Redesigning a minibinder against a DUF2147 domain-containing protein

The target is a DUF2147 domain-containing protein from Cupriavidus, and the binder is a small designed protein.

Target sequence: MDRIRLLLLLTFTALHPLAWAAELSESDAGTYEWLKEDRTPMGVLYRFSRSGNKWVAFGKLPGKDWKAVSCDPGCEYRNSTAKEIQTYFPPSFREHNELACIQNMAQVFCRFTPVNEPRSRGYIFIVLVTGKPLPVRTRRLN

Starting binder sequence: MTKEEYLEILKEFANLPNDEPPDPEKVKLVKEYIKEGKGRNLFFMVAAYRGVASLEKYFDEEDFEE

Modelled complex:
């Protein structure tokens, strides 16, 4: 009995060393703020939640109400491909971080987890609508 | 207007200098597209990227109502 349980645990961990089957999950849902280069608040908030198999997003501009920003046809979020992630991040960043991203036509939202310091997990937005990917500093609020 | 044409207008807005007003005819086209229930996510991204105040004064809340 114990040897079977140990084998199942080893098999389970061997089948699940997919740290990089890393997809954003409900634990990544939350409210995020955009930061300026000097890390002061830009005043933009973004809220992600998981609804079934879809990501739902709300955005808030300074002085305005929350608006649904994921409900446009053709702007649904999907997982970013490995090839797309390679275009967003330099090789050194990709070598030192596990990356999980979702995207639509307008933006990429990524979790990065440093391989040497997993507790230093962070998040980053990348603006796509400008014609080239532009990263935006981000801080999770909840 | 097609989604591709809308994207090109929004890319133009995203790259305007902050003190340059957008083309009024293109603002009108954007407003019409949004009133059709389209393109709000893409517009939000441009407004957010530009630090907002430079574009929002050409739009009001009625432009986003269904």
């Amino acid at each position: 009995m114990d040897r079977i349980r140990l084998l199942l645990l080893l098999t389970f961990t061997a089948l699940h060393p997919l740290a990089w089957a890393a997809e954003l999950s409900e634990s990544d849902a939350g409210t995020y703020e955009w930061l300026k280069e000097d890390r002061t608040p830009m005043g933009v908030l973004y809220r992600f939640s998981r609804s079934g198999n879809k990501w739902v997003a709300f955005g808030k501009l300074p002085g305005k109400d929350w608006k649904a920003v994921s409900c446009d046809p053709g702007c649904e979020y999907r997982n970013s491909t490995a090839k797309e992630i390679q275009t967003y991040f330099p090789p050194s960043f990709r070598e030192h971080n596990e990356l999980a991203c979702i995207q639509n036509m307008a933006q990429v939202f990524c979790r990065f987890t440093p391989v040497n310091e997993p507790r230093s997990r962070g998040y980053i937005f990348i603006v796509l609508v400008t014609g080239k990917p532009l990263p935006v500093r981000t801080r999770r609020l909840n | 207007m097609t989604k591709e044409e809308y994207l090109e207008i929004l890319k133009e807005f995203a790259n305007l200098p902050n003190d340059e007003p957008p083309d009024p005819e293109k603002v009108k086209l954007v407003k019409e597209y949004i009133k059709e229930g389209k393109g709000r996510n893409l517009f939000f991204m441009v407004a957010a990227y530009r630090g907002v105040a430079s574009l929002e004064k050409y739009f009001d809340e009625e432009d986003f109502e269904e």

The structures, contacts and effects described here all come from a structure prediction model, not from measurement, and may not reflect real binding.

The first variant put tryptophan in place of Lys11, on the binder's first helix, and valine in place of Met45, on its third helix. The starting design was the parent sequence here, and the model could not place it dependably on the target, so the old contacts of both residues were unknown. The pair of swaps was predicted to weaken binding, and the parent sequence stayed as it was. The new side chains had no dependable placement either, so the contacts do not explain the loss.

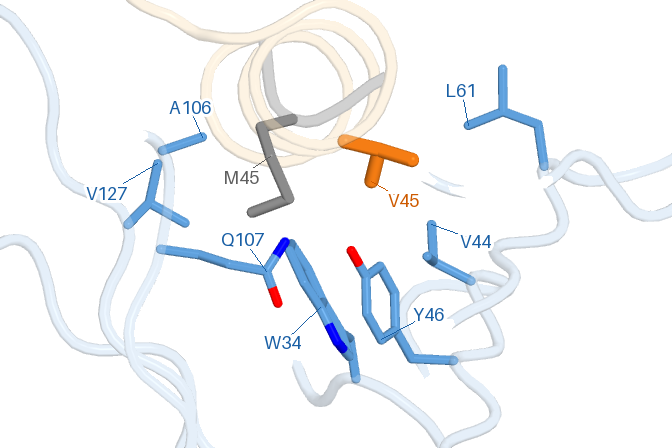
Valine in place of the binder's Met45, with the old side chain in gray, the new one in orange and target residues including Ala106, Gln107 and Val127 in blue. Only one of the repeated predictions is pictured each time, with dashes for its possible hydrogen bonds; the text follows the consensus of the predictions, so the two can differ.

The next variant returned to position 45 with serine in place of Met45, and added histidine in place of Tyr49, one helical turn further along the third helix. Neither old residue had a dependable contact to report. Predicted binding was essentially unchanged, and the swaps were not carried forward. With no trustworthy placement before or after, nothing can be said about what serine or histidine did at the surface.

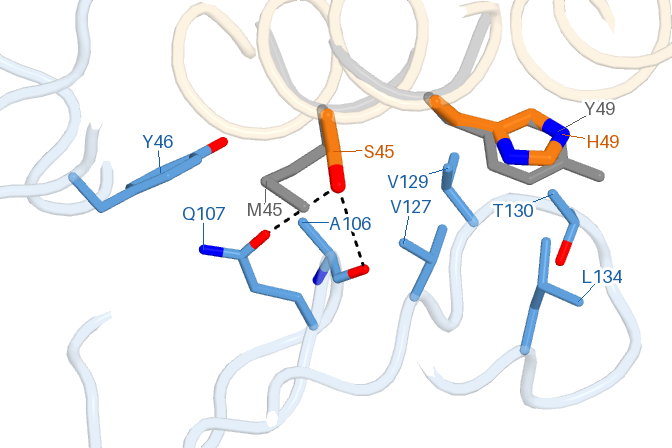
Serine in place of Met45 and histidine in place of Tyr49, near target residues Gln107, Val127 and Thr130.

Four swaps on the third helix came next: histidine in place of Gly39, phenylalanine in place of Asn41, tryptophan in place of Val46 and aspartate in place of Tyr49. The old contacts were again unresolved. Together the swaps were predicted to destabilize the complex, and the parent sequence was kept. The model still gave no reliable placement, and four simultaneous changes leave no way to tell which one did the harm.

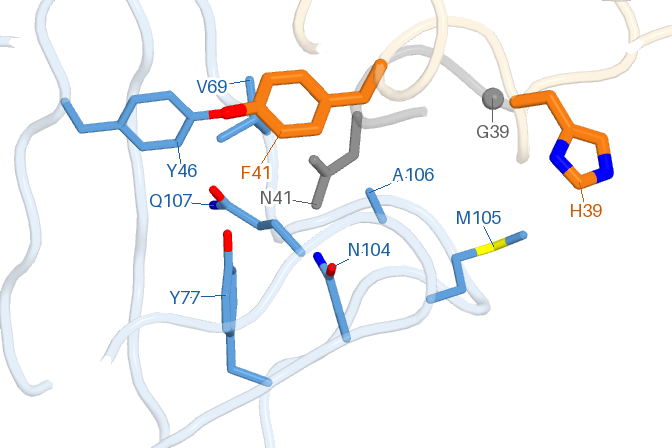
Phenylalanine in place of Asn41 and histidine in place of Gly39, near target residues Val69, Tyr77 and Asn104.

Another variant of the original parent sequence carried threonine in place of Met45 and leucine in place of Ala47, both on the third helix, and both without known contacts beforehand. This pair was predicted to strengthen binding, and it became the new parent sequence. The binder now had a dependable placement. Thr45 sat against the target's Ala106 and Val127 and hydrogen-bonded to Gln107, while Leu47 packed against Leu61. Threonine is small and partly polar, which probably suits this mixed patch, but the two swaps were not separated.

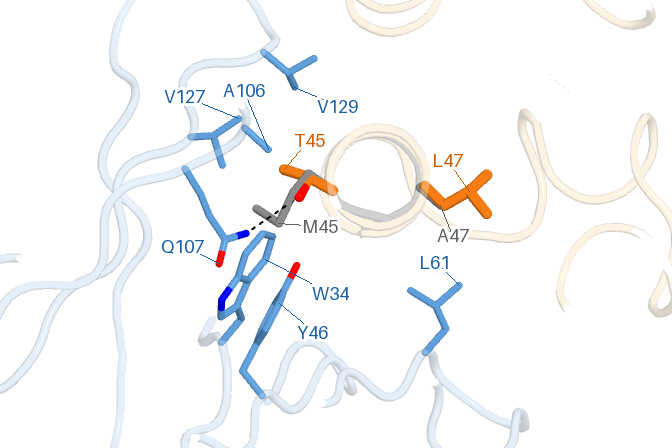
Threonine in place of Met45 and leucine in place of Ala47, near target residues Leu61, Ala106, Gln107 and Val127.

With contacts now visible, four third-helix residues were changed: asparagine in place of Gly39, lysine in place of Arg40, tryptophan in place of Ala48 and leucine in place of Tyr49. Gly39 had lightly touched the target's Asp72 and Cys75, and the backbone of Arg40 had hydrogen-bonded to Asp72. Ala48 had packed against Trp34 and Val44, and Tyr49 against Val127, Thr130 and Leu134. The combination brought a large predicted loss, and none of it was kept. The dependable placement disappeared. Tryptophan is far bulkier than alanine and may not have fitted beside Trp34 and Val44, though the other swaps could share the blame.

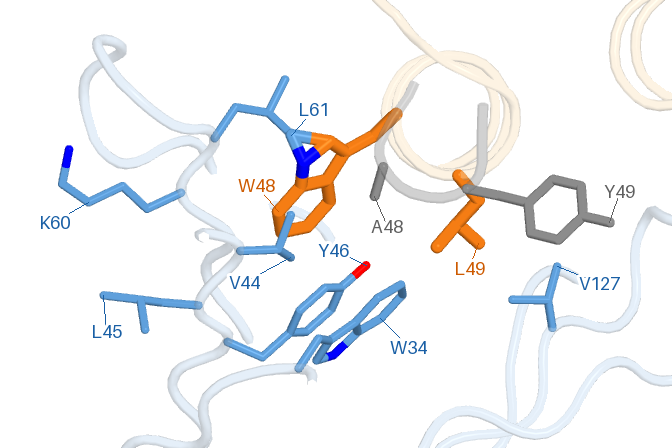
Tryptophan in place of Ala48 and leucine in place of Tyr49, near target residues Trp34, Val44 and Val127.

The following variant placed arginine in place of Gly37, in the loop before the third helix, and serine in place of Asn41. Gly37 had only grazed the target's Asp72 and Pro73. Asn41 had packed against Val69 and Cys75 and hydrogen-bonded to the backbone of Val69 and to Tyr77 and Asn104, with its own backbone bonded to Asp72. The model predicted no real change in binding, and the parent sequence stood. Ser41 kept the contacts with Val69, Cys75 and Asp72 but lost the bonds to Tyr77 and Asn104, probably because its side chain is shorter. Arg37 gained nothing new.

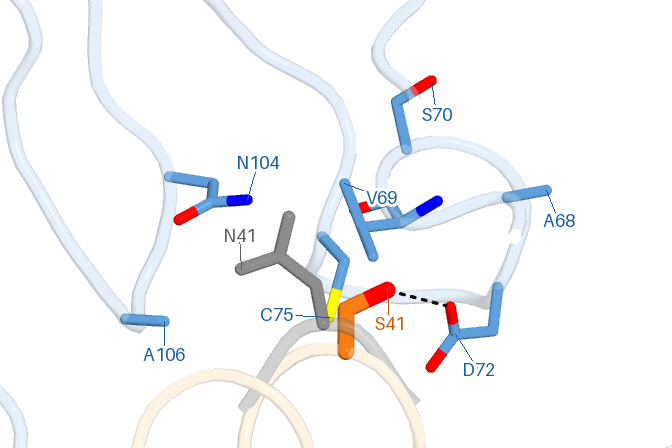
Serine in place of Asn41, near target residues Val69, Asp72, Cys75 and Asn104.

Next, phenylalanine took the place of Lys3 on the first helix, proline that of Ile34 in a loop, leucine that of Phe43 on the third helix, and aspartate that of Glu61 in a loop near the end of the binder. Lys3 had packed against the target's Met105, and Glu61 had formed a salt bridge with Lys64; Ile34 and Phe43 had no steady contact. The set was predicted to stabilize the complex by a large margin, and all four swaps were carried forward. Phe3 still packed against Met105, and Asp61 kept its salt bridge. An aromatic ring probably suits the nonpolar Met105 better than a charged lysine does, but the gain belongs to the set as a whole.

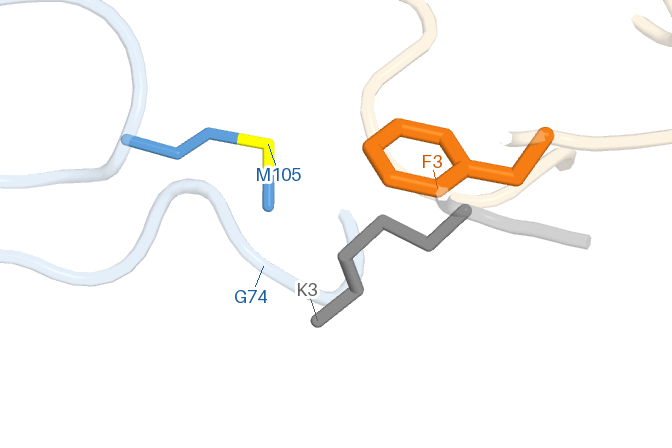
Phenylalanine in place of Lys3, near target residues Gly74 and Met105.

The first helix was altered again, with proline in place of Lys11 and arginine in place of Ala14. Lys11 had brushed the target's Val129 and Gly131, and Ala14 had packed against Thr130. Predicted binding was greatly reduced, and the parent sequence was retained. Pro11 touched nothing steadily, Arg14 only grazed Leu134, and the binder shifted on the target. Neighboring Asn15 lost its hydrogen bond to the backbone of Thr130. Arginine was probably too large for the space alanine had filled, though proline, a poor helix former, may also have contributed.

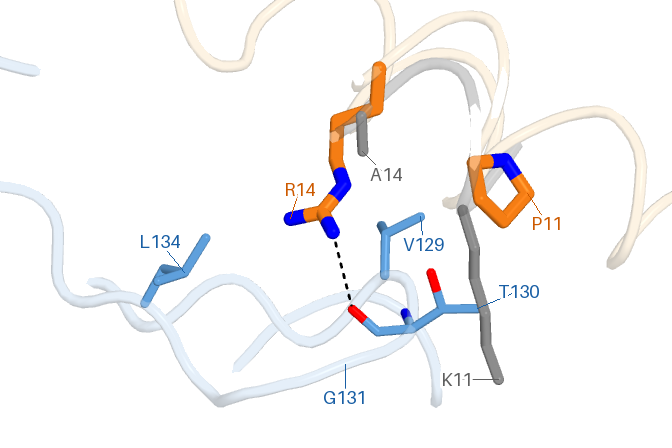
Arginine in place of Ala14 and proline in place of Lys11, near target residues Val129, Thr130 and Leu134.

Four earlier changes were then reversed together: lysine in place of Phe3, phenylalanine in place of Leu43, alanine in place of Leu47 and glutamate in place of Asp61. Phe3 had packed against the target's Met105, Leu47 against Leu61, and Asp61 had paired with Lys64, while Leu43 had no steady contact. A large predicted loss followed, and the reversals were dropped. Lys3 lost Met105, and Ala47 barely reached Leu61. Glu61 paired with both Lys64 and Lys67 but lay close to the like-charged Asp65. Smaller nonpolar contact at positions 3 and 47 is a plausible cause, not an isolated one.

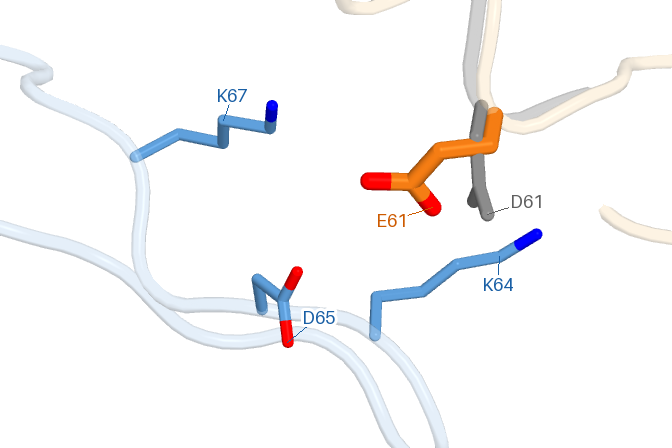
Glutamate in place of Asp61, near target residues Lys64, Asp65 and Lys67.

A milder pair on the first helix put phenylalanine in place of Leu10 and arginine in place of Lys11. Leu10 had lightly touched the target's Val129, and Lys11 had grazed Val129 and Gly131. Predicted binding held level, and the parent sequence was not replaced. Phe10 still only touched Val129, while Arg11 packed against Thr130 and Gly131. Elsewhere, Asp61 lost its salt bridge with Lys64, so gains and losses may have offset each other.

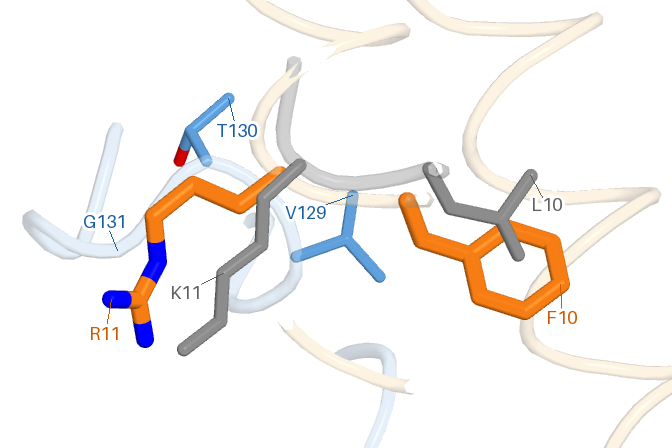
Arginine in place of Lys11 and phenylalanine in place of Leu10, near target residues Val129, Thr130 and Gly131.

Two larger aromatic residues followed: tyrosine in place of Ala14 and phenylalanine in place of Leu47. Ala14 had packed against the target's Thr130, and Leu47 against Leu61. The variant was predicted to destabilize the complex severely, and neither swap was kept. Tyr14 reached both Thr130 and Leu134, and Phe47 still packed against Leu61, yet Asn15 lost its bond to the backbone of Thr130 and Tyr49 lost its packing there. The added bulk probably disturbed these neighbors.

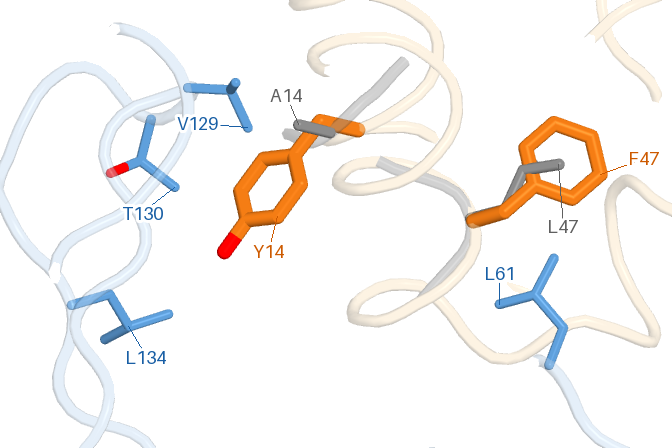
Tyrosine in place of Ala14 and phenylalanine in place of Leu47, near target residues Leu61, Thr130 and Leu134.

Lysine was then put back in place of Phe3, this time with arginine in place of Lys11. Phe3 had packed against the target's Met105, and Lys11 had grazed Val129 and Gly131. Binding was predicted to weaken greatly, and the parent sequence remained. Arg11 again packed against Thr130 and Gly131, but Lys3 had no steady contact. Since arginine at position 11 had been tolerated alongside Phe10, the loss of nonpolar Phe3 is the likelier cause.

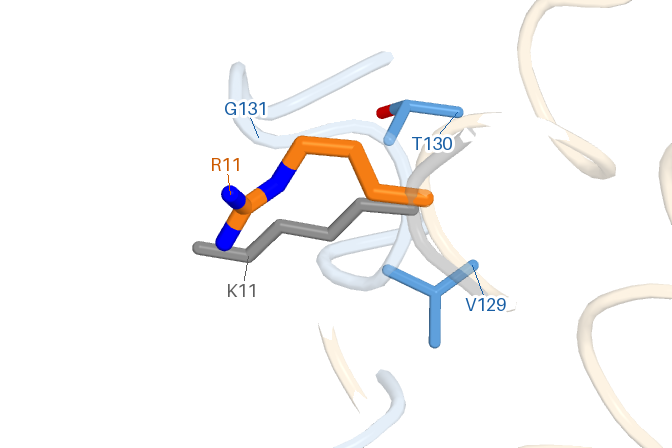
Arginine in place of Lys11, near target residues Val129, Thr130 and Gly131.

The next variant combined lysine in place of Leu10 with valine in place of Glu36, in the loop before the third helix. Leu10 had lightly touched the target's Val129, and Glu36 had barely met Pro73. The predicted loss was large, and the parent sequence carried on unchanged. The model no longer placed the binder dependably. A charged lysine probably sits poorly beside Val129, but the effect of Val36 was not separated.

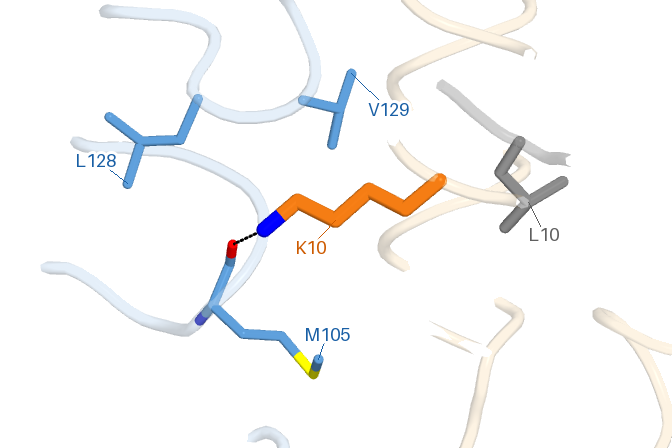
Lysine in place of Leu10, near target residues Met105, Leu128 and Val129.

Two subtle swaps came together next: aspartate in place of Asn15 on the first helix, and isoleucine in place of Leu47 on the third. The side chain of Asn15 had hydrogen-bonded to the backbone of the target's Thr130, and Leu47 had packed against Leu61. The pair was predicted to weaken binding, so both were set aside. Ile47 kept its packing against Leu61, but Asp15 merely grazed Thr130. The lost hydrogen bond is the clearest likely reason.

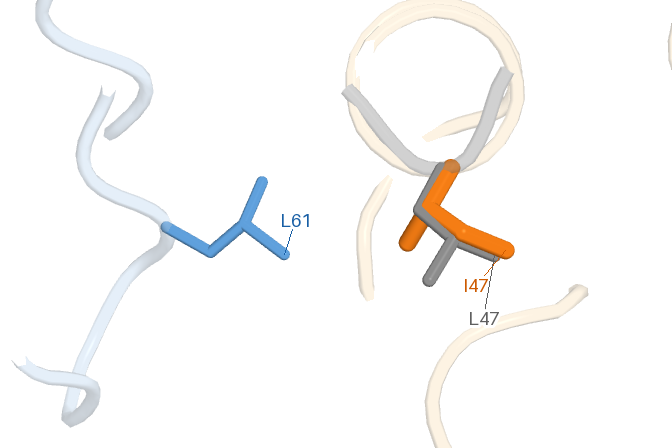
Isoleucine in place of Leu47, near target residue Leu61.

Tryptophan was then tried twice at once, in place of Thr45 on the third helix and in place of Glu56 in a loop. Thr45 had packed against the target's Ala106, and Glu56 had both packed against Lys64 and formed a salt bridge with it. Predicted binding was sharply reduced, and the parent sequence was kept. No dependable placement survived. Tryptophan cannot replace glutamate's negative charge opposite Lys64, and its size at position 45 may also have hurt.

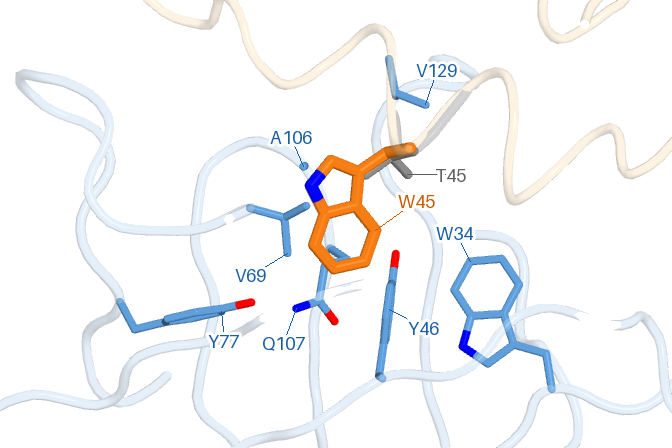
Tryptophan in place of Thr45, near target residues Ala106, Gln107 and Val129.

Lysine in place of Arg50, at the end of the third helix, was paired with valine in place of Gly51 in the loop after it. Neither old residue had a steady contact with the target. The variant showed a large predicted gain, and both swaps were carried forward. Lys50 still touched nothing steadily, but Val51 packed against Met42, Val44 and Pro62. A nonpolar side chain where glycine offered none probably accounts for much of the improvement.

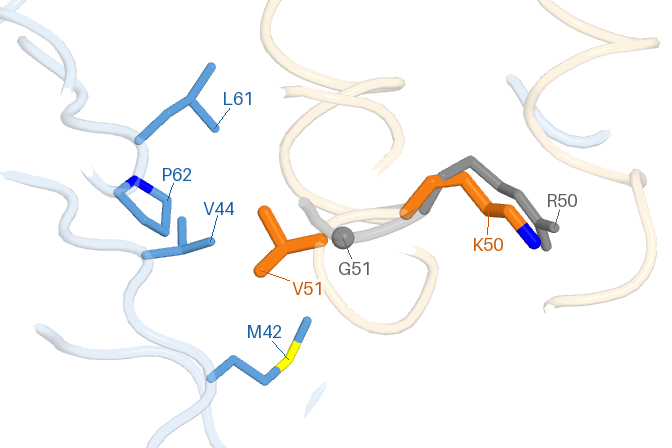
Valine in place of Gly51 and lysine in place of Arg50, near target residues Met42, Val44 and Pro62.

This last variant was the best design overall, with a confident predicted interface and a large predicted gain over the starting binder. It carries Phe3, Pro34, Leu43, Thr45, Leu47, Lys50, Val51 and Asp61.

Final binder sequence: MTFEEYLEILKEFANLPNDEPPDPEKVKLVKEYPKEGKGRNLLFTVLAYKVVASLEKYFDDEDFEE

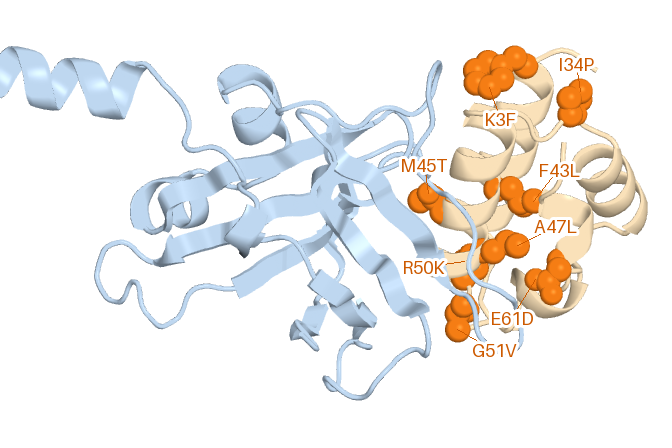
The whole final complex, with the target in pale blue, the binder in pale orange and the side chains that differ from the start as orange spheres.

For this target, the predictions favor a binder whose third helix carries the center of the interface. Position 45 wants a small, partly polar residue: threonine meets Ala106 and Gln107, whereas valine and tryptophan came with losses. Position 47 favors leucine against Leu61, since alanine, phenylalanine and isoleucine all appeared in weaker variants. Position 48 is best left as alanine beside Trp34 and Val44, and Tyr49 is worth keeping against Val127, Thr130 and Leu134. Asn41 can bond to Asn104, although serine was tolerated there. In the loop that follows, a nonpolar residue such as valine at position 51 suits Met42, Val44 and Pro62.

On the first helix, the predictions favor phenylalanine at position 3 against Met105, a nonpolar residue at position 10, lysine or arginine at position 11, a small alanine at position 14, and asparagine at position 15 to bond with the backbone of Thr130. Near the binder's end, acidic residues at positions 56 and 61 suit the target's Lys64 and Lys67. What to avoid is bulk at positions 14, 45 and 48, charge at positions 3 and 10, and loss of the acidic residue at position 56. Most of these swaps were tested in company, so each lesson is a lead to test singly, not a settled rule.